Nanobody variants against a Streptomycetaceae regulatory protein

The starting design is a 120-residue nanobody (VHH) that lies against the strands and neighbouring loops of a Streptomycetaceae regulatory protein, using mainly its framework and CDR2. The structures and binding effects described here are all computed, and none has been measured. Residues are numbered sequentially along each chain, not by an antibody scheme.

Target sequence, possibly one domain of the protein: MKTMPIDQSQAMLILASESRPHFKDRDGQQPAIDRATGAHLHLVDVMFAFNGRAEVITVKVPEPGLGKGLKVGLPVVFTGLVASAWENEINGKDRHGISLRADAVTAKAGA

Starting nanobody: QWQLVESGGGLVQAGGSLRLSCTASGFTYRILADAWYRQTAGNEREWVAFIFSNGFTFYAKSVKGRFTISRDNAKNTVYLQMNSLKPEDTAVYYCATAENDGYRPAIRHWGQGTPVTVSS

Co-folded model of the target and the binder:
């Protein structure tokens, strides 16, 4: 099992940059396609603040899931946010990380 | 090469105010956000405030309404105005900068810290 849902209910998630299209290649000629939707994946950067700590994370979202009116600095909420662990071995060196995907991202309603 | 230098720390009575400054020097590039963190002995650094490239600000619950983060782009300087200080605000305060290095955004630059002591 490499994929786990993420509970964002206790976190502050703040849009850190405008979304951008995601590509499989360095030259930006091969769009990254979401297998679940067939849509072009976009990258969404957020400041993730929880329990007195904060970091910048990047979440993959298919284009139809990008909410309208999103501006840097707005609080956001993801639909279907999951983390997937990946591991890779290149030339005898192990590499690993976490990738994040959601079905959608929208502005969080005001309190 | 980035260099972040904090100043403005010191000893202050509870209820008082301090203004911290953080000046960046070196090359400039695309910055996602500037931030203030603080740390007490034996604990991890605690987030205090963010200011994003478009000027939006966010605060930790413990400081909201008392602290104000701001930026002067002409001076390449980020400020933290700290009002109504409490003894629990005693910490070493660090400025930080989040940037995208072409691969993954992260907080990548930290200052050396400026100590703040709030006496009762």
């Amino acid at each position: 099992m490499k994929t786990m849902p993420i509970d964002q209910s206790q976190a502050m998630l703040i849009l850190a940059s405008e979304s951008r299209p995601h590509f499989k290649d360095r030259d930006g000629q091969q769009p990254a396609i979401d297998r679940a939707t067939g849509a072009h994946l976009h990258l969404v950067d957020v400041m993730f603040a929880f329990n007195g700590r904060a970091e910048v994370i990047t979440v993959k979202v298919p284009e139809p899931g990008l909410g309208k009116g999103l501006k840097v600095g707005l609080p956001v909420v993801f639909t279907g946010l999951v983390a997937s662990a990946w591991e890779n071995e290149i030339n005898g060196k192990d590499r690993h990380g976490i990738s994040l995907r959601a079905d959608a991202v929208t502005a969080k309603a005001g309190a | 090469q980035w260099q972040l230098v904090e100043s403005g720390g010191g000893l202050v009575q509870a209820g008082g105010s301090l203004r911290l400054s953080c000046t960046a020097s070196g090359f400039t590039y695309r910055i996602l956000a500037d931030a203030w963190y603080r740390q007490t002995a034996g604990n991890e650094r605690e987030w205090v405030a963010f200011i994003f490239s478009n000027g939006f600000t966010f605060y930790a619950k413990s400081v909201k309404g008392r602290f104000t983060i701001s930026r002067d782009n002409a001076k390449n300087t980020v400020y933290l105005q700290m009002n109504s200080l409490k003894p629990e605000d005693t910490a070493v305060y660090y400025c930080a900068t989040a940037e995208n290095d072409g691969y993954r955004p992260a907080i990548r630059h930290w200052g050396q810290g400026t100590p703040v002591t709030v006496s009762s």

In the binder's framework, W47 rests on target M12, A49 and A54 and makes a backbone-to-backbone hydrogen bond with target G52. Binder Y37 hydrogen bonds to the backbone of target A54, and binder E44 forms a salt bridge with target R53. From CDR2, F50, F52, F56 and F58 cover a largely nonpolar surface around target I14, M47 and V72, while binder N54 hydrogen bonds to the V72 backbone. In CDR3, P105 sits against target D45 and V56.

Each variant makes one mutation in the parent sequence, meaning the best nanobody so far, and is compared with it.

A106V enlarges a CDR3 alanine that only grazes target V56. Predicted affinity declines from that of the parent sequence. The variant has no reliably modelled pose, so contacts cannot explain the result, though there may be too little room for a branched side chain.

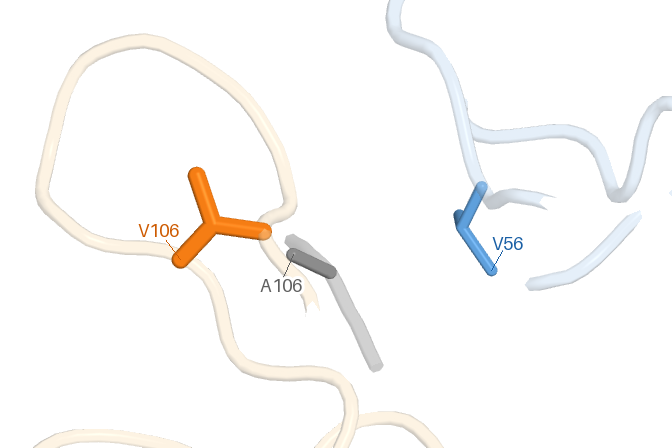
A106V beside target V56, with the old side chain in gray, the new one in orange and the target in blue. Throughout, dashed lines are the polar contacts of just the one model drawn; some don't hold up in repeat predictions, and the text doesn't count them.

F50Y adds a hydroxyl to a CDR2 ring that lies on target M47 and A54. The mutation likely disfavors complex formation. No dependable structure emerges, but one plausible cost is burying a polar group against nonpolar side chains that offer it no good hydrogen bond.

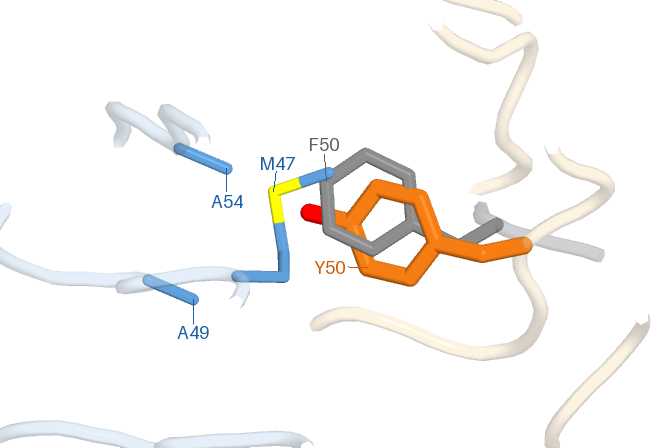
F50Y with target M47, A49 and A54.

N100L puts leucine in place of a CDR3 asparagine that brushes target R20. The prediction is a worse binder, and its placement on the target is uncertain. A hydrophobic side chain may be poorly suited to a spot beside a charged loop residue.

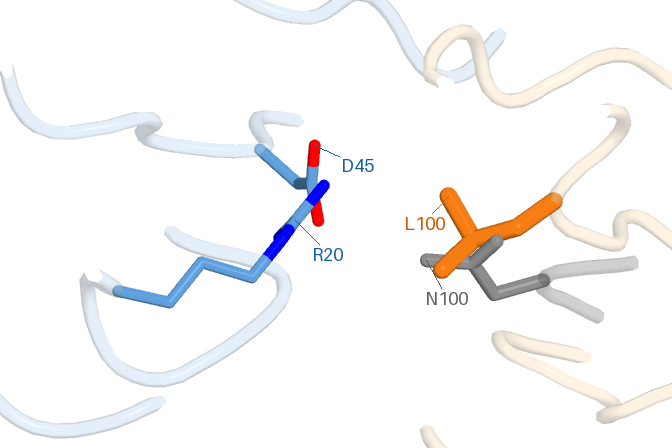
N100L with target R20 and D45.

F58V trades a CDR2 ring lying across target M12, I14 and P75 for a smaller, branched side chain. This variant is predicted to bind far more tightly and becomes the parent sequence. V58 sits against target I14 and M47, and binder W47 gains packing with target M47 and G52. Removing the ring probably lets this face of the nanobody settle closer, while valine preserves the nonpolar contact.

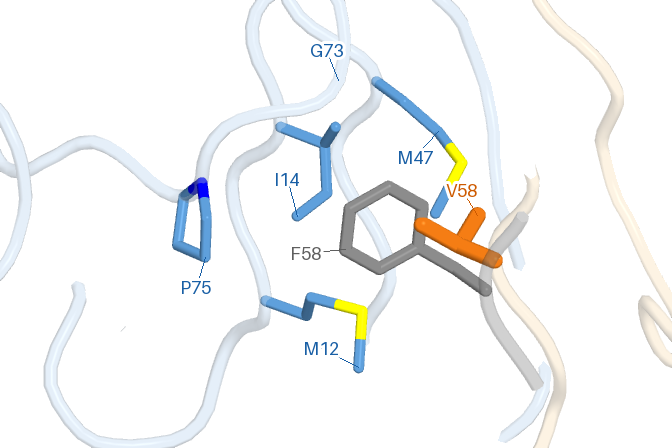
F58V among target M12, I14, M47, G73 and P75.

N100S shortens the CDR3 asparagine at the edge of target R20 while keeping it polar. In the model, the nanobody appears better at binding, and S100 is carried forward. Serine still only skims R20, but binder P105 now also meets target I57. Given the leucine result, a small polar residue seems to suit this position, perhaps through the way CDR3 lies.

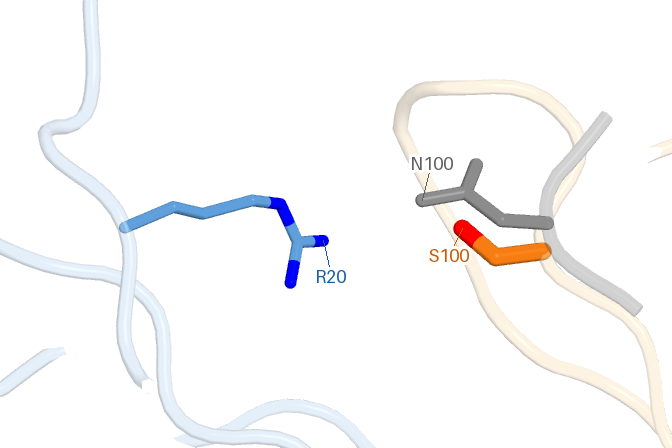
N100S beside target R20.

V58A trims the valine resting on target I14 and M47 to a methyl group. The parent sequence is expected to remain by far the better binder. Alanine hardly reaches I14, binder W47 loses its packing with target G52 and R53, and binder P105 parts from target I57. Position 58 appears to need an intermediate size, with phenylalanine too bulky and alanine too small to fill the space.

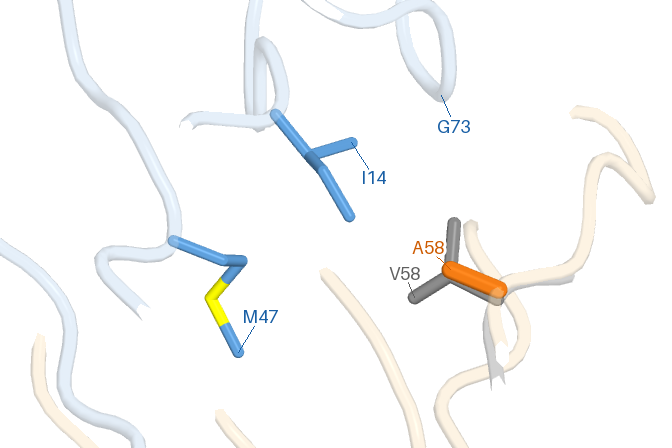
V58A with target I14, M47 and G73.

F56R replaces a CDR2 ring lying on target G73 and L74 with a long, positively charged side chain. Predicted affinity improves, and R56 joins the parent sequence. Arginine keeps both contacts and adds a hydrogen bond to the backbone of target V72. That bond plausibly outweighs any repulsion from the positive charge of nearby target K71.

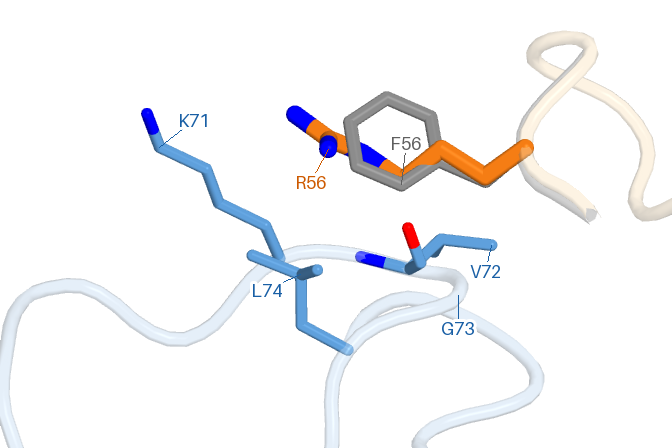
F56R along target K71, V72, G73 and L74.

F52G removes a CDR2 side chain that contacts target I14, A16, M47, V72 and G73. This is predicted to strongly disfavor complex formation, and no trustworthy pose results. The ring spans the target's strands and the adjacent loop, so losing it probably empties a central hydrophobic site. Glycine may also loosen CDR2.

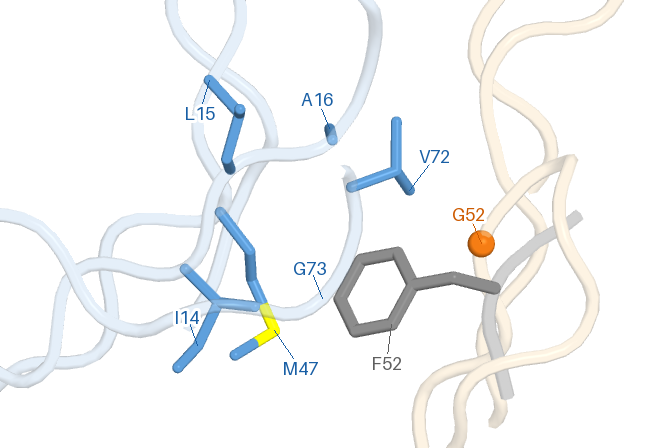
F52G among target I14, A16, M47, V72 and G73.

Y59I swaps a CDR2 tyrosine in marginal contact with target M12 for isoleucine. Computed binding is essentially unchanged, and the parent sequence stays. I59 has no steady partner on the target, binder E46 loses contact with target G52, and binder R56 is no longer close to target K71. The tyrosine seems to contribute little.

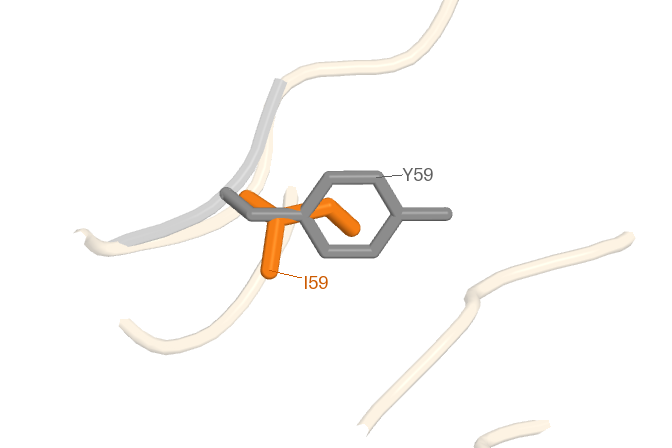
Y59I, with no target residue near enough to be drawn.

R30S takes the charge and most of the length from a CDR1 residue that just reaches target S17. The variant is predicted to bind about as tightly as the parent sequence and is not kept. Serine makes no lasting target contact. Binder P105 picks up target T58 while binder E46 loses target G52. Position 30 is probably too peripheral to matter much.

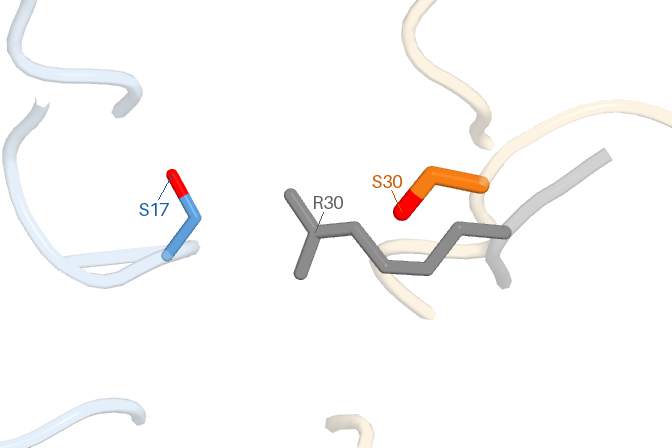
R30S beside target S17.

G102R introduces arginine at a CDR3 glycine that lightly touches target R20. In the model, the nanobody appears no better or worse at binding, so glycine stays. R102 gains a backbone hydrogen bond with target H22, binder L32 meets target D45, and binder A98 and A106 meet target V56. However, binder P105 leaves D45 and V56, and binder E46 leaves target G52. CDR3 seems to exchange one set of contacts for another of similar worth.

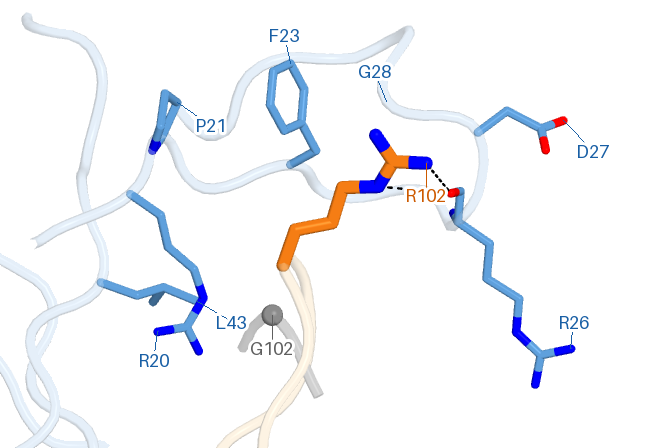
G102R near target R20, P21, F23 and R26, with the old binder laid onto the new pose.

L32F puts an aromatic ring at a CDR1 position that loosely borders target A16, S17, D45 and V56. The parent sequence is expected to be the better binder. F32 does rest on A16 and V56, so lost contact does not explain the decline. The ring may crowd a partly polar site that accommodates leucine more easily.

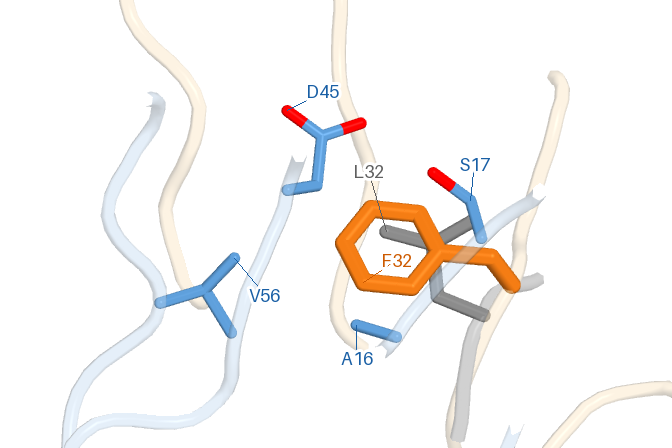
L32F among target A16, S17, D45 and V56.

F52T substitutes a short polar side chain for the ring spanning target I14, A16, M47, V72 and G73. Predicted affinity falls far below that of the parent sequence. Threonine retains only V72. Binder E46 and W47 lose packing with target G52, as does binder F50 with target A54. Binder L32, Y37 and A98 gain packing with target D45, A54 and V56 respectively, apparently without making up the loss. As with glycine, the likely problem is the missing broad hydrophobic surface.

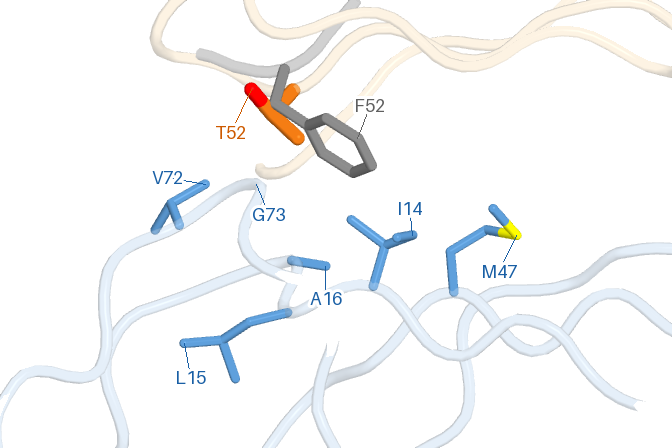
F52T among target I14, A16, M47, V72 and G73.

Y103R places a positive charge where a CDR3 tyrosine skirts target R20 and R26. The mutation likely leaves complex formation unaffected and is not adopted. R103 lies near the like charge of R26, but flexible side chains at the rim of an interface may be screened by water well enough to tolerate this.

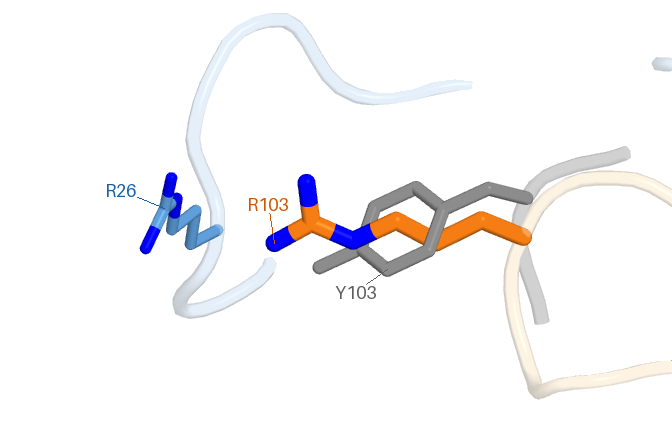
Y103R beside target R26.

Y103G removes the same tyrosine side chain from the fringe of target R20 and R26. The prediction is no appreciable change in binding, and the parent sequence stands. Glycine has no persistent target contact. Binder L32 gains target S17 and D45, while binder P105 loses target V56. Taken with the arginine result, this suggests that the side chain at 103 does little for binding.

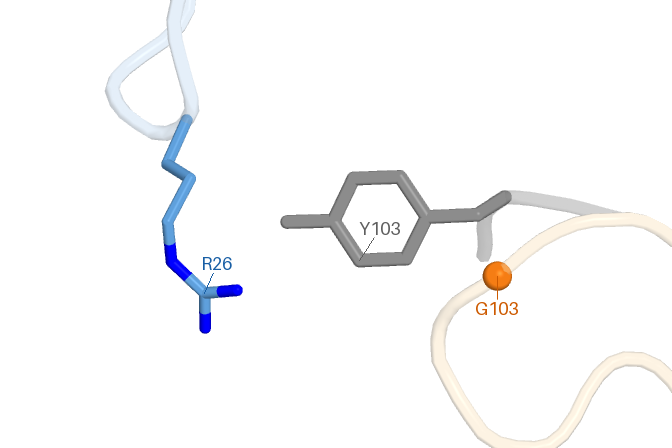
Y103G beside target R26.

Y59N puts a small amide in place of the tyrosine that grazes target M12. The variant is expected to bind about as tightly as the parent sequence, which is retained. Like isoleucine, asparagine makes no stable contact with the target, so this position seems largely indifferent to polarity.

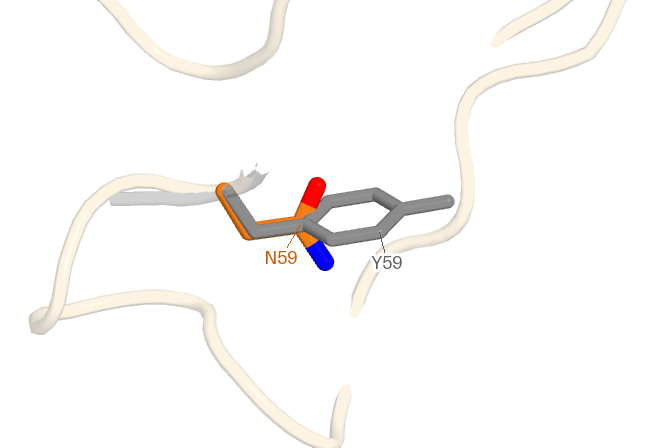
Y59N, with no target residue within drawing range.

F50M exchanges the ring on target M47 and A54 for a flexible nonpolar chain. In the model, this leaves the nanobody worse at binding. Methionine keeps M47 but loses A54, and binder W47 loses its packing with target G52. Since tyrosine also fares worse, the site appears to prefer a side chain that is both flat and wholly nonpolar.

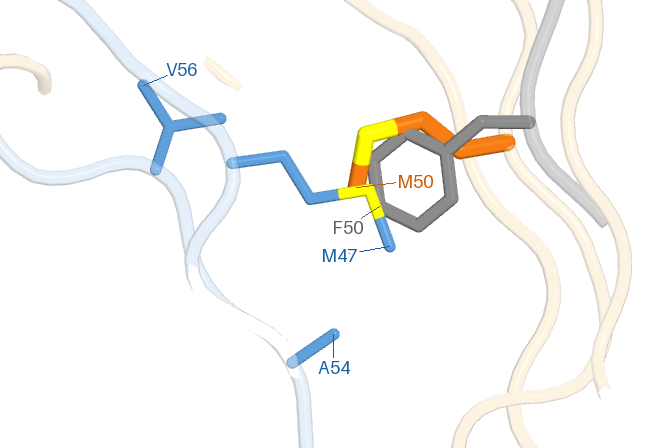
F50M with target M47, A54 and V56.

R56W replaces the arginine that lies on target G73 and L74, close to K71, and hydrogen bonds to the target backbone at V72. The parent sequence is predicted to remain the better binder. Tryptophan keeps G73 and L74 and removes the like-charge pairing, but gives up the hydrogen bond. Both aromatic residues seen here lack that bond and trail arginine, which supports the inference that the bond matters.

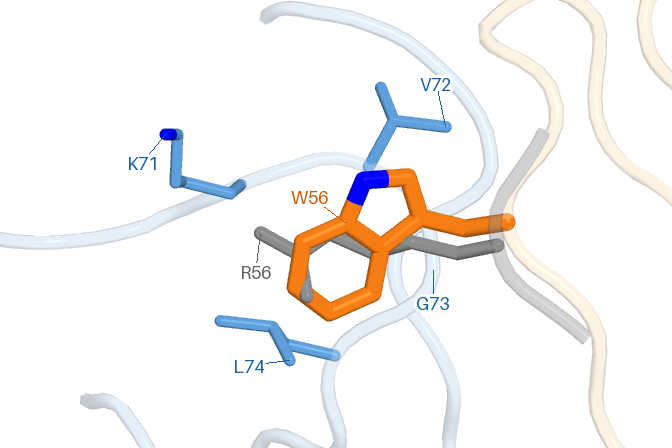
R56W along target K71, V72, G73 and L74.

A98L adds bulk to a CDR3 alanine in faint contact with target V56. Predicted affinity declines steeply from that of the parent sequence. Leucine sits against V56, and binder Y103 gains a backbone hydrogen bond with target R20. In CDR2, however, F50, F52 and N54 lose packing with target A54, M47 and V72 respectively. The larger side chain may act as a wedge that shifts CDR2 out of place.

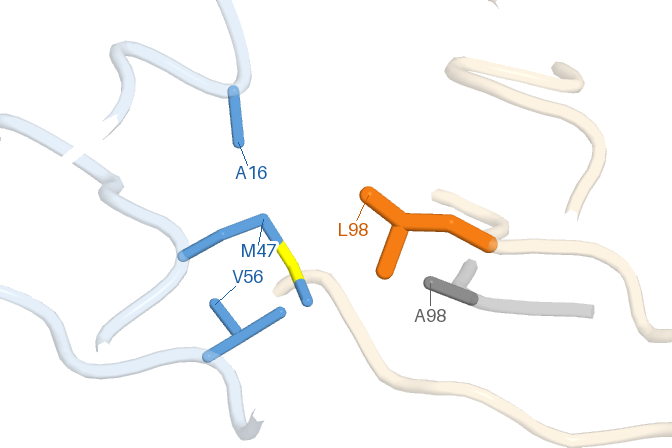
A98L with target A16, M47 and V56.

The best design overall carries F58V, N100S and F56R. It is predicted to bind far better than the starting nanobody, and its interface is modelled with confidence.

Final sequence: QWQLVESGGGLVQAGGSLRLSCTASGFTYRILADAWYRQTAGNEREWVAFIFSNGRTVYAKSVKGRFTISRDNAKNTVYLQMNSLKPEDTAVYYCATAESDGYRPAIRHWGQGTPVTVSS

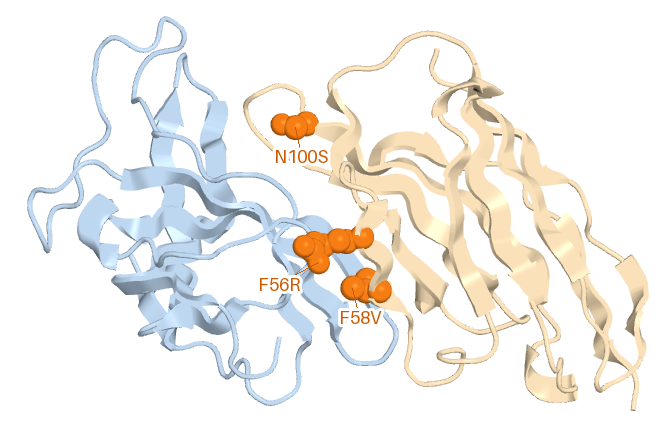
The whole final complex, with the target in pale blue, the binder in pale orange and the side chains changed by F56R, F58V and N100S as orange spheres.

The predictions favor a binder that fits closely over the nonpolar strand surface around target I14, M47 and A54. On the binder, that means phenylalanine at 52 to span strands and loop, phenylalanine at 50, and a medium-sized hydrophobic residue such as valine at 58. Along the target loop from V72 to L74, they favor arginine at binder position 56, which can both lie against the loop and hydrogen bond to its backbone. Binder Y37, E44, E46, W47, N54 and P105 complete the modelled interface, although no variant tests them directly.

Around this core, the predictions favor a small polar residue at binder position 100, alanine at 98 and 106, and leucine at 32. Positions 30, 59, 102 and 103 accept the mutations tried without benefit. The changes to avoid are stripping the ring from 52, making 50 polar or flexible, going too large or too small at 58, placing an aromatic ring at 56, and adding hydrophobic bulk at 32, 100, 106 or especially 98.